Biochemist: The target is a bacterial GIY-YIG domain-containing protein, possibly just one domain of it, and the binder is a nanobody.

Target sequence: MYYVYVLKNEEGELYIGQTSDLKARLKAHNEAKNRSTRGHRWEVVYYEAYKAKEDALDRERQLKKHGQAKRWLKQRIARSLQSST

Starting nanobody: QVQLAETGGGLVQPGGARTLSCAASESIDSFDAMGWYRQAPGKPRELVAEISVDGETIYGDSLKGRFTISRDNAANTVNLQMNNLAPEDTALYYCNAERFRDHILTDYWGQGTQVTVSS

Computed backbone of the complex, before any changes:
Amino acid sequence: MYYVYVLKNEEGELYIGQTSDLKARLKAHNEAKNRSTRGHRWEVVYYEAYKAKEDALDRERQLKKHGQAKRWLKQRIARSLQSST
Amino acid sequence: QVQLAETGGGLVQPGGARTLSCAASESIDSFDAMGWYRQAPGKPRELVAEISVDGETIYGDSLKGRFTISRDNAANTVNLQMNNLAPEDTALYYCNAERFRDHILTDYWGQGTQVTVSS
């Protein structure tokens, strides 16, 4: 399975990525192994799974562009984006 | 340290017009999009309008074509022209800027400016 995922950090910033191994990718982000996410604590707030890699890549590109797809996702997961404990 | 400052709020009579302006501490071209959101008491924050760096616009569903967003690169502002205002438009209006860099989406928010429509 290929995952398109959204992380949120302690400052409320979002990271959008694609991976075939979400657990390993999240561990890498939180262990400062990724330059983009180093220095912050990240939690998964949303993910989608696709059987075909190309479908996951297309969805990742769609969410990274300006437009309705990103806006509707943020509305769909609004409670997950606001959760803090 | 990105800062956004809203101006143009206040009391307006029904049917009136008002222009909100958002000044940014950086060039407005440095953001992928800028826009306006509003929040009335007891309601969720909703999109009013968004304009991309390429000039593409998106409007919230409830506006009935009464609002227009624009970029003013000379003034380094993003402006919201509001026409035919009604009591339902009463809200705190926030400027927003989005930057997408290194796979990270960062949102910046202003403090908000109150628009109150009363008879």

Where is the site?

Structural biologist: It spans a target strand, E13 to I16, and a helical, lysine-rich stretch from K64 to K74. The nanobody's CDR3 pairs with the strand and reaches the lysines, while CDR2 sits by target H66 and G67. Numbering is sequential along each chain, not an antibody scheme. All structures and outcomes here are computed, with no measurement behind them.

Biochemist: We compare each trial with the best design so far, the reference. Is the nanobody a worse binder after L105P in CDR3?

Structural biologist: Yes, it is predicted to bind worse. Binder L105 makes a backbone hydrogen bond with target L14 and packs against L14 and K70. Proline has no amide hydrogen and fits strands poorly, so it may disrupt that pairing, though the variant has no reliable pose.

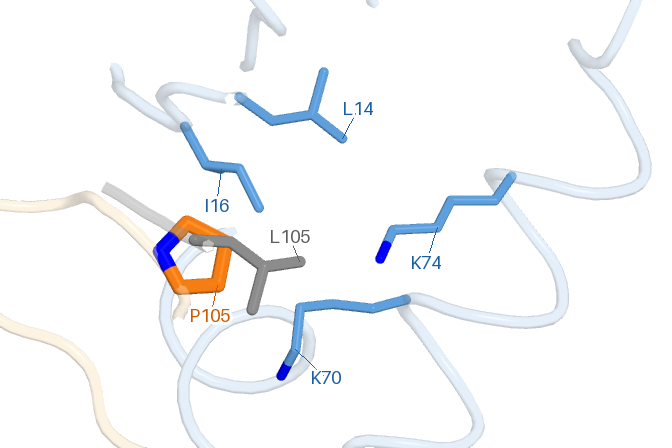
L105P, with the old side chain gray, the new one orange, and target L14, I16, K70 and K74 blue. Here and below, any dashes link polar atoms that lie close in one sampled model; some don't hold up in repeat predictions, and the text doesn't count them.

Biochemist: If we introduce L105A instead, should we expect improvement?

Structural biologist: No, expect a decline. Again the binder cannot be placed with confidence. Alanine can still form backbone hydrogen bonds, which suggests that leucine's side chain, lying against target L14 and K70, matters too.

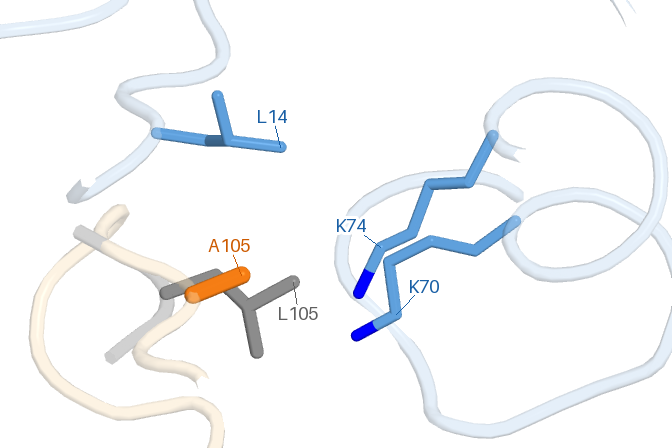
L105A beside target L14, K70 and K74.

Biochemist: True or false: D32N in CDR1, with D102E and I104A in CDR3, changes binding very little.

Structural biologist: False; predicted binding deteriorates. In the reference, D32 only grazes target H66, and D102 grazes Y15 and S36, whereas I104 rests against target E13 and W42. Losing that packing is a plausible cause, but the new pose is uncertain and no substitution is isolated.

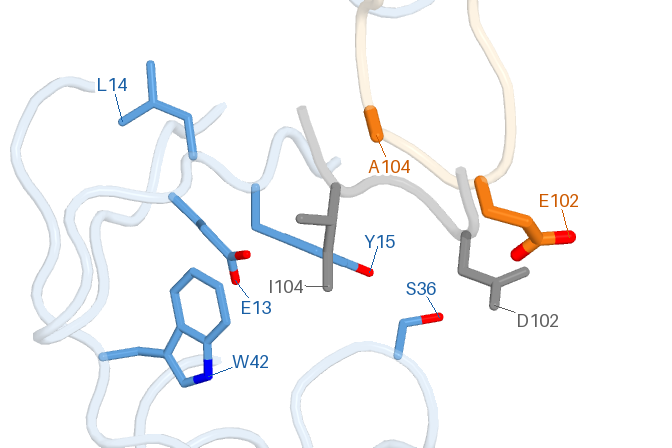
I104A and D102E with target E13, Y15, S36 and W42.

Biochemist: I58N in CDR2 would impair recognition of the target. True?

Structural biologist: Not true; recognition is predicted to improve, and I58N enters the reference. Isoleucine lies against target G67, while asparagine just brushes Q68 and R71. Such light contacts don't explain the gain.

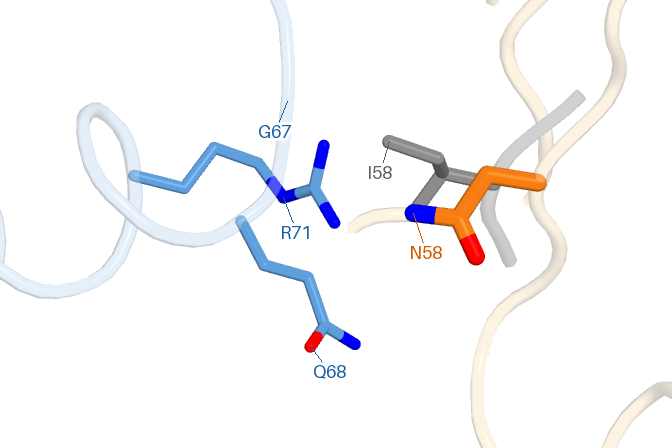
I58N near target G67, Q68 and R71.

Biochemist: Does E98L in CDR3 represent an improvement?

Structural biologist: No, a predicted regression. In the reference, E98 forms a salt bridge with target K70. Leucine offers no charge to this basic patch, which may be why no dependable pose emerges.

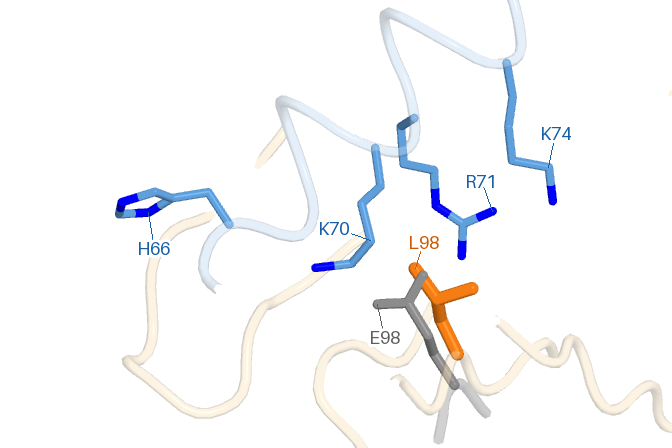
E98L with target H66, K70, R71 and K74.

Biochemist: Is the nanobody a worse binder after L105Y?

Structural biologist: Yes, it is predicted to bind far worse. Tyrosine's large ring may not fit where leucine meets target L14 and K70, but the variant's placement is too uncertain to confirm a clash.

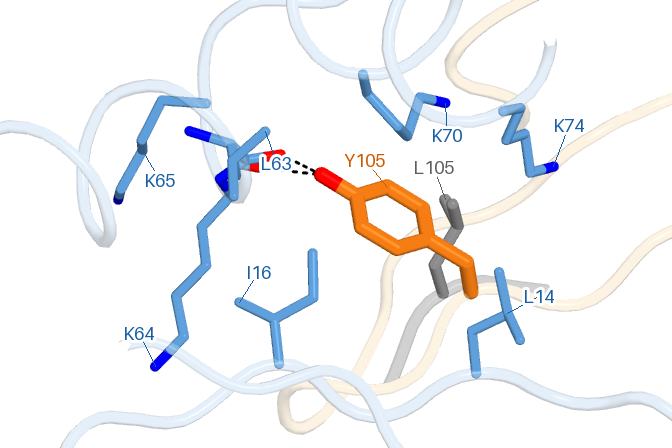
L105Y amid target residues including L14, I16, K70 and K74.

Biochemist: If we introduce A33L in CDR1, should the binder improve?

Structural biologist: No, expect a decline. The binder's small alanine sits against target H66, and leucine yields no trustworthy pose. There may be too little room for a larger side chain.

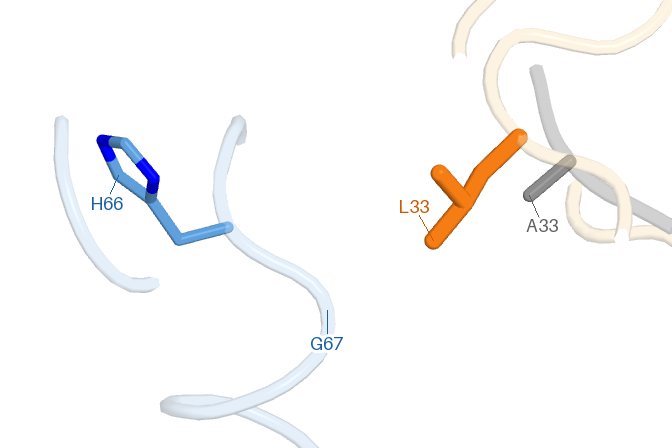
A33L beside target H66 and G67.

Biochemist: True or false: S52F in CDR2 makes little difference to binding.

Structural biologist: False; modelled binding improves, and S52F joins the reference. Serine touches target H66, whereas phenylalanine lies over G67 and Q68. Glycine leaves the helix backbone exposed, which probably suits a flat ring. Elsewhere, binder N58 gains a hydrogen bond to target Q68, binder E98 switches its salt bridge from K70 to R71, binder F100 reaches K70, and binder A33 leaves H66.

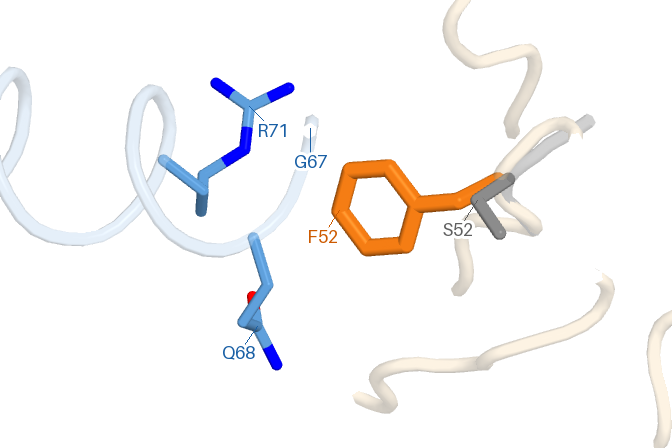
S52F with target G67, Q68 and R71, the old binder laid onto the new pose.

Biochemist: L105M would impair recognition. True?

Structural biologist: True, predicted recognition is greatly impaired, with no credible pose. Methionine is hydrophobic and similar in size, so the contact with target L14 and K70 seems to depend on leucine's branched shape.

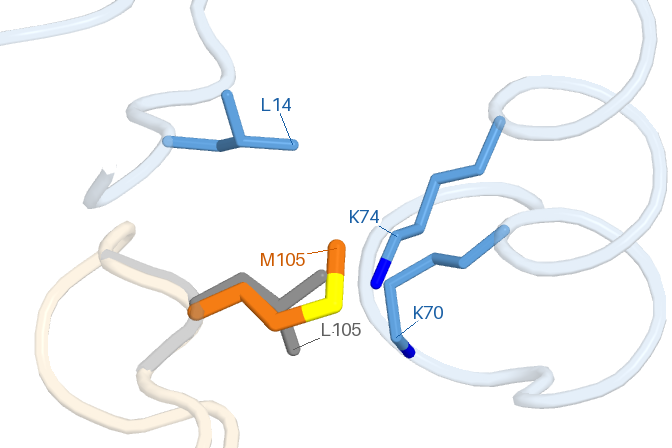
L105M near target L14, K70 and K74.

Biochemist: Is the CDR3 variant combining H103D, L105R and D107G an improvement?

Structural biologist: No, a large predicted regression. In the reference, H103 packs against target Y15 and K64 and hydrogen-bonds to K64 and the I16 backbone. Binder L105 pairs with target L14, and binder D107 forms a salt bridge with K74. The variant has no reliable pose. Putting charges at both strand-pairing positions may be costly, but this trial cannot apportion the blame.

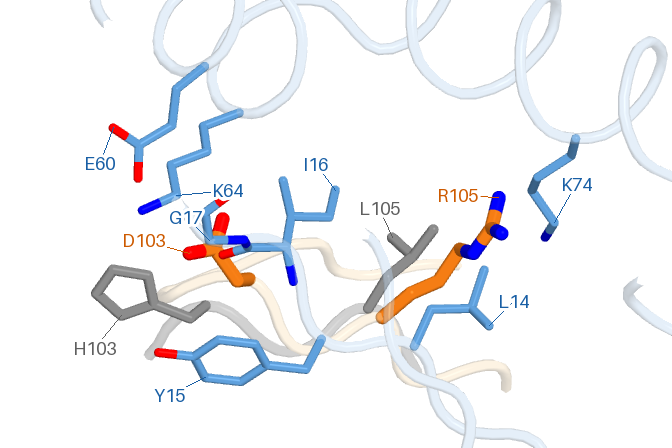
H103D and L105R, laid onto the earlier design's pose, with target L14, Y15, I16, K64 and K74.

Biochemist: Is binding worse after D102G in CDR3?

Structural biologist: Yes, it is computed to be worse. Binder D102 has a backbone hydrogen bond with target S36, while glycine makes no lasting contact. Binder E98 regains target K70, but binder N58 loses its bond to Q68 and binder T106 its packing against E13. Glycine's flexibility may loosen the loop.

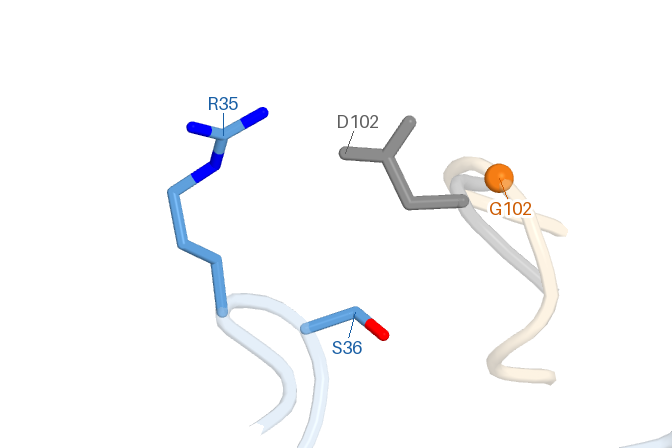
D102G beside target R35 and S36.

Biochemist: If we introduce N58D, should we expect improvement?

Structural biologist: No, expect a steep decline. Aspartate keeps the hydrogen bond to target Q68 and adds a salt bridge with R71. That arginine gains contact with binder L47, but loses its packing with binder E50 and its salt bridge with E98. These exchanges don't explain so large a drop, but they show that a new salt bridge guarantees nothing.

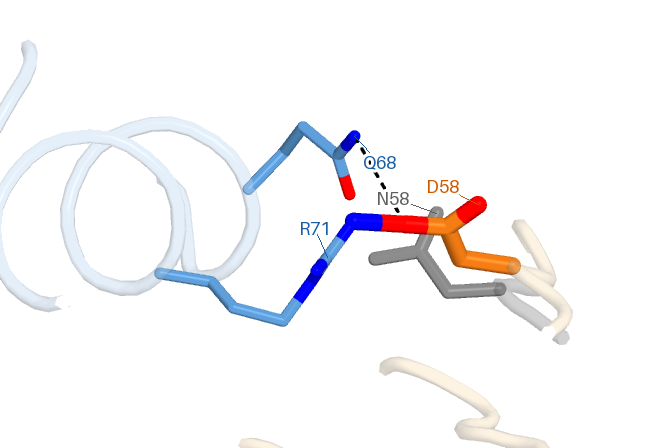
N58D with target Q68 and R71.

Biochemist: True or false: N58R changes binding very little.

Structural biologist: False; predicted binding deteriorates. Arginine hydrogen-bonds to target Q75 instead of Q68. Binder D32 gains packing and a salt bridge with target K70, and binder F52 reaches R71. A positive charge close to target R71 may outweigh those gains.

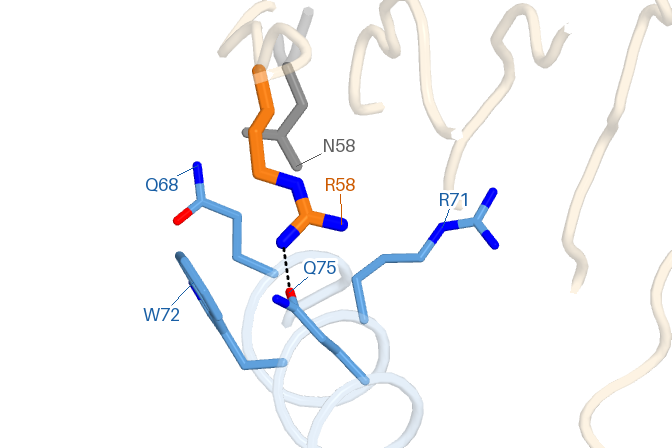
N58R with target Q68, R71, W72 and Q75.

Biochemist: F52S and V53I in CDR2, together with F100M in CDR3, would impair recognition. True?

Structural biologist: True, modelled recognition is impaired. Serine gives up the ring's contact with target G67 and Q68 and only skims H66. Binder position 53 makes no steady contact either way. F100 touches target I16, K64 and K70, of which methionine keeps only K64. Binder A33 and E98 pick up target H66, while the links from binder N58 to Q68 and binder E98 to R71 disappear. Lost aromatic packing is a reasonable explanation, though the effects can't be separated.

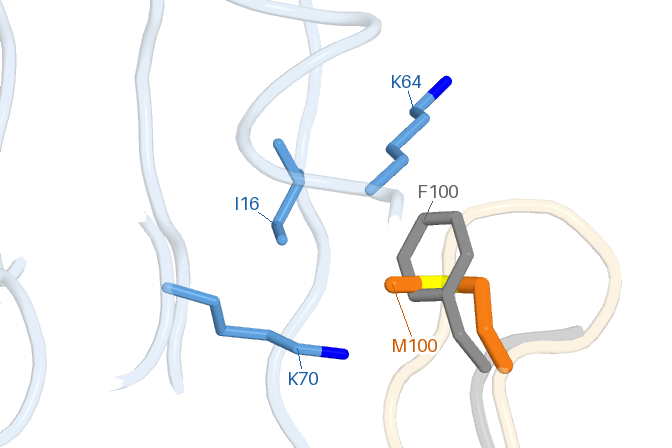
F100M beside target I16, K64 and K70.

Biochemist: Does T106V in CDR3 represent an improvement?

Structural biologist: No, a predicted regression. Valine has nearly threonine's shape and still rests against target E13, but lacks the hydroxyl that hydrogen-bonds to it. That bond probably matters, although binder I104 also loses contact with E13, and binder N58 its bond to target Q68.

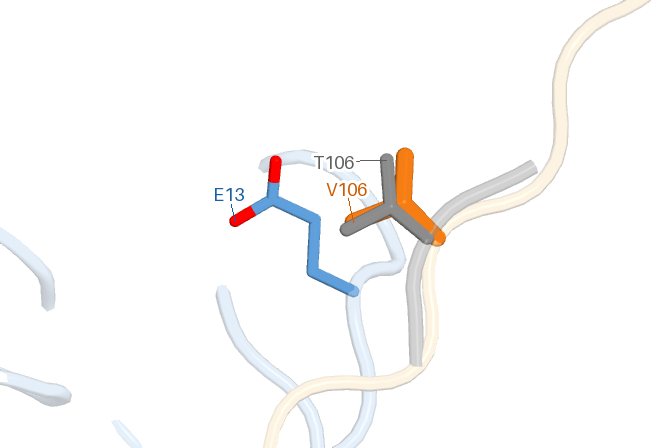
T106V next to target E13.

Biochemist: Is the nanobody a worse binder after E56T and N58F in CDR2, plus D107G in CDR3?

Structural biologist: No, it is predicted to bind far better, and all three enter the reference. Binder E56 hardly reaches target Q68, whereas T56 hydrogen-bonds to it. F58 gives up asparagine's bond to Q68 and lies against target R71, W72 and Q75. G107 loses the salt bridge with target K74 and makes no steady contact.

Target R71 also gains a hydrogen bond from binder Y37 and packing from L47 and F52, while losing its E50 packing and E98 salt bridge. Binder F100 leaves target K70. Plausibly T56 takes over Q68 while the new ring covers the flat arginine and tryptophan side chains, but no substitution can be credited alone.

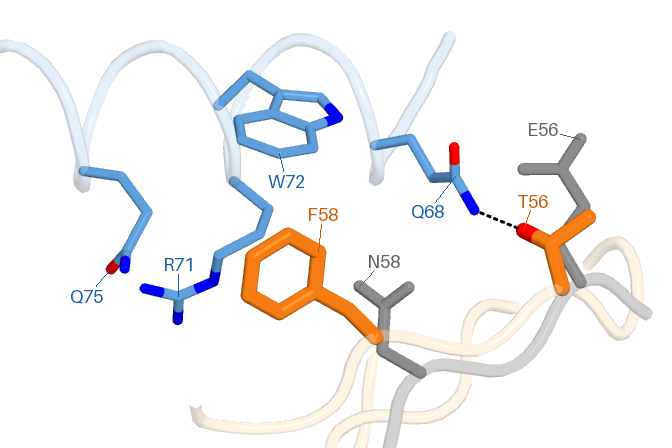
N58F and E56T with target Q68, R71, W72 and Q75.

Biochemist: Which design is best overall?

Structural biologist: That one, carrying S52F, E56T, I58F and D107G relative to the start. Its predicted binding is far better than the starting nanobody's, and its interface is modelled with confidence.

Final sequence: QVQLAETGGGLVQPGGARTLSCAASESIDSFDAMGWYRQAPGKPRELVAEIFVDGTTFYGDSLKGRFTISRDNAANTVNLQMNNLAPEDTALYYCNAERFRDHILTGYWGQGTQVTVSS

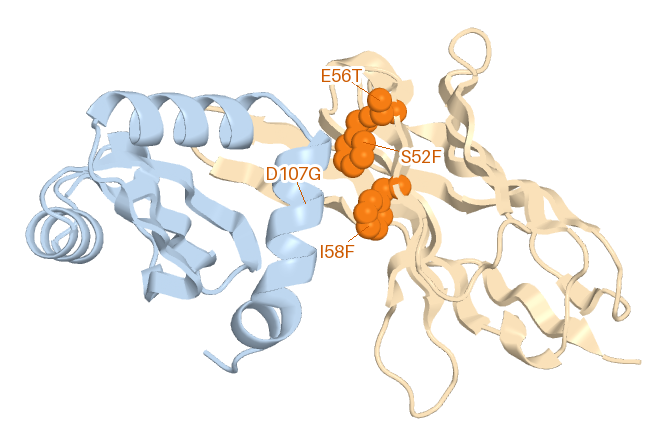
The whole final complex, with the target pale blue, the binder pale orange, and side chains that differ from the start as orange spheres.

Biochemist: So what does this target want from a binder?

Structural biologist: Along the target strand, the predictions favor a CDR3 that pairs backbone to backbone, H103 with target I16 and L105 with target L14. Around those, they favor an aromatic F100 against target I16 and K64, a branched I104 against Y15 and W42, a hydroxyl at 106 for E13, and an acid at 98 for the basic patch, where its final partner is K74. The acid at binder 107 appears dispensable, at least alongside T56 and F58.

On the target helix, they favor binder rings at 52 and 58, covering G67, Q68, R71, W72 and Q75. Binder T56 and the T57 backbone hydrogen-bond to Q68, while binder Y37, L47 and E50 surround R71 with a hydrogen bond, packing and a salt bridge.

They disfavor replacing binder L105, even with methionine, as well as either charge at 58, leucine at 33 or 98, glycine at 102 and valine at 106.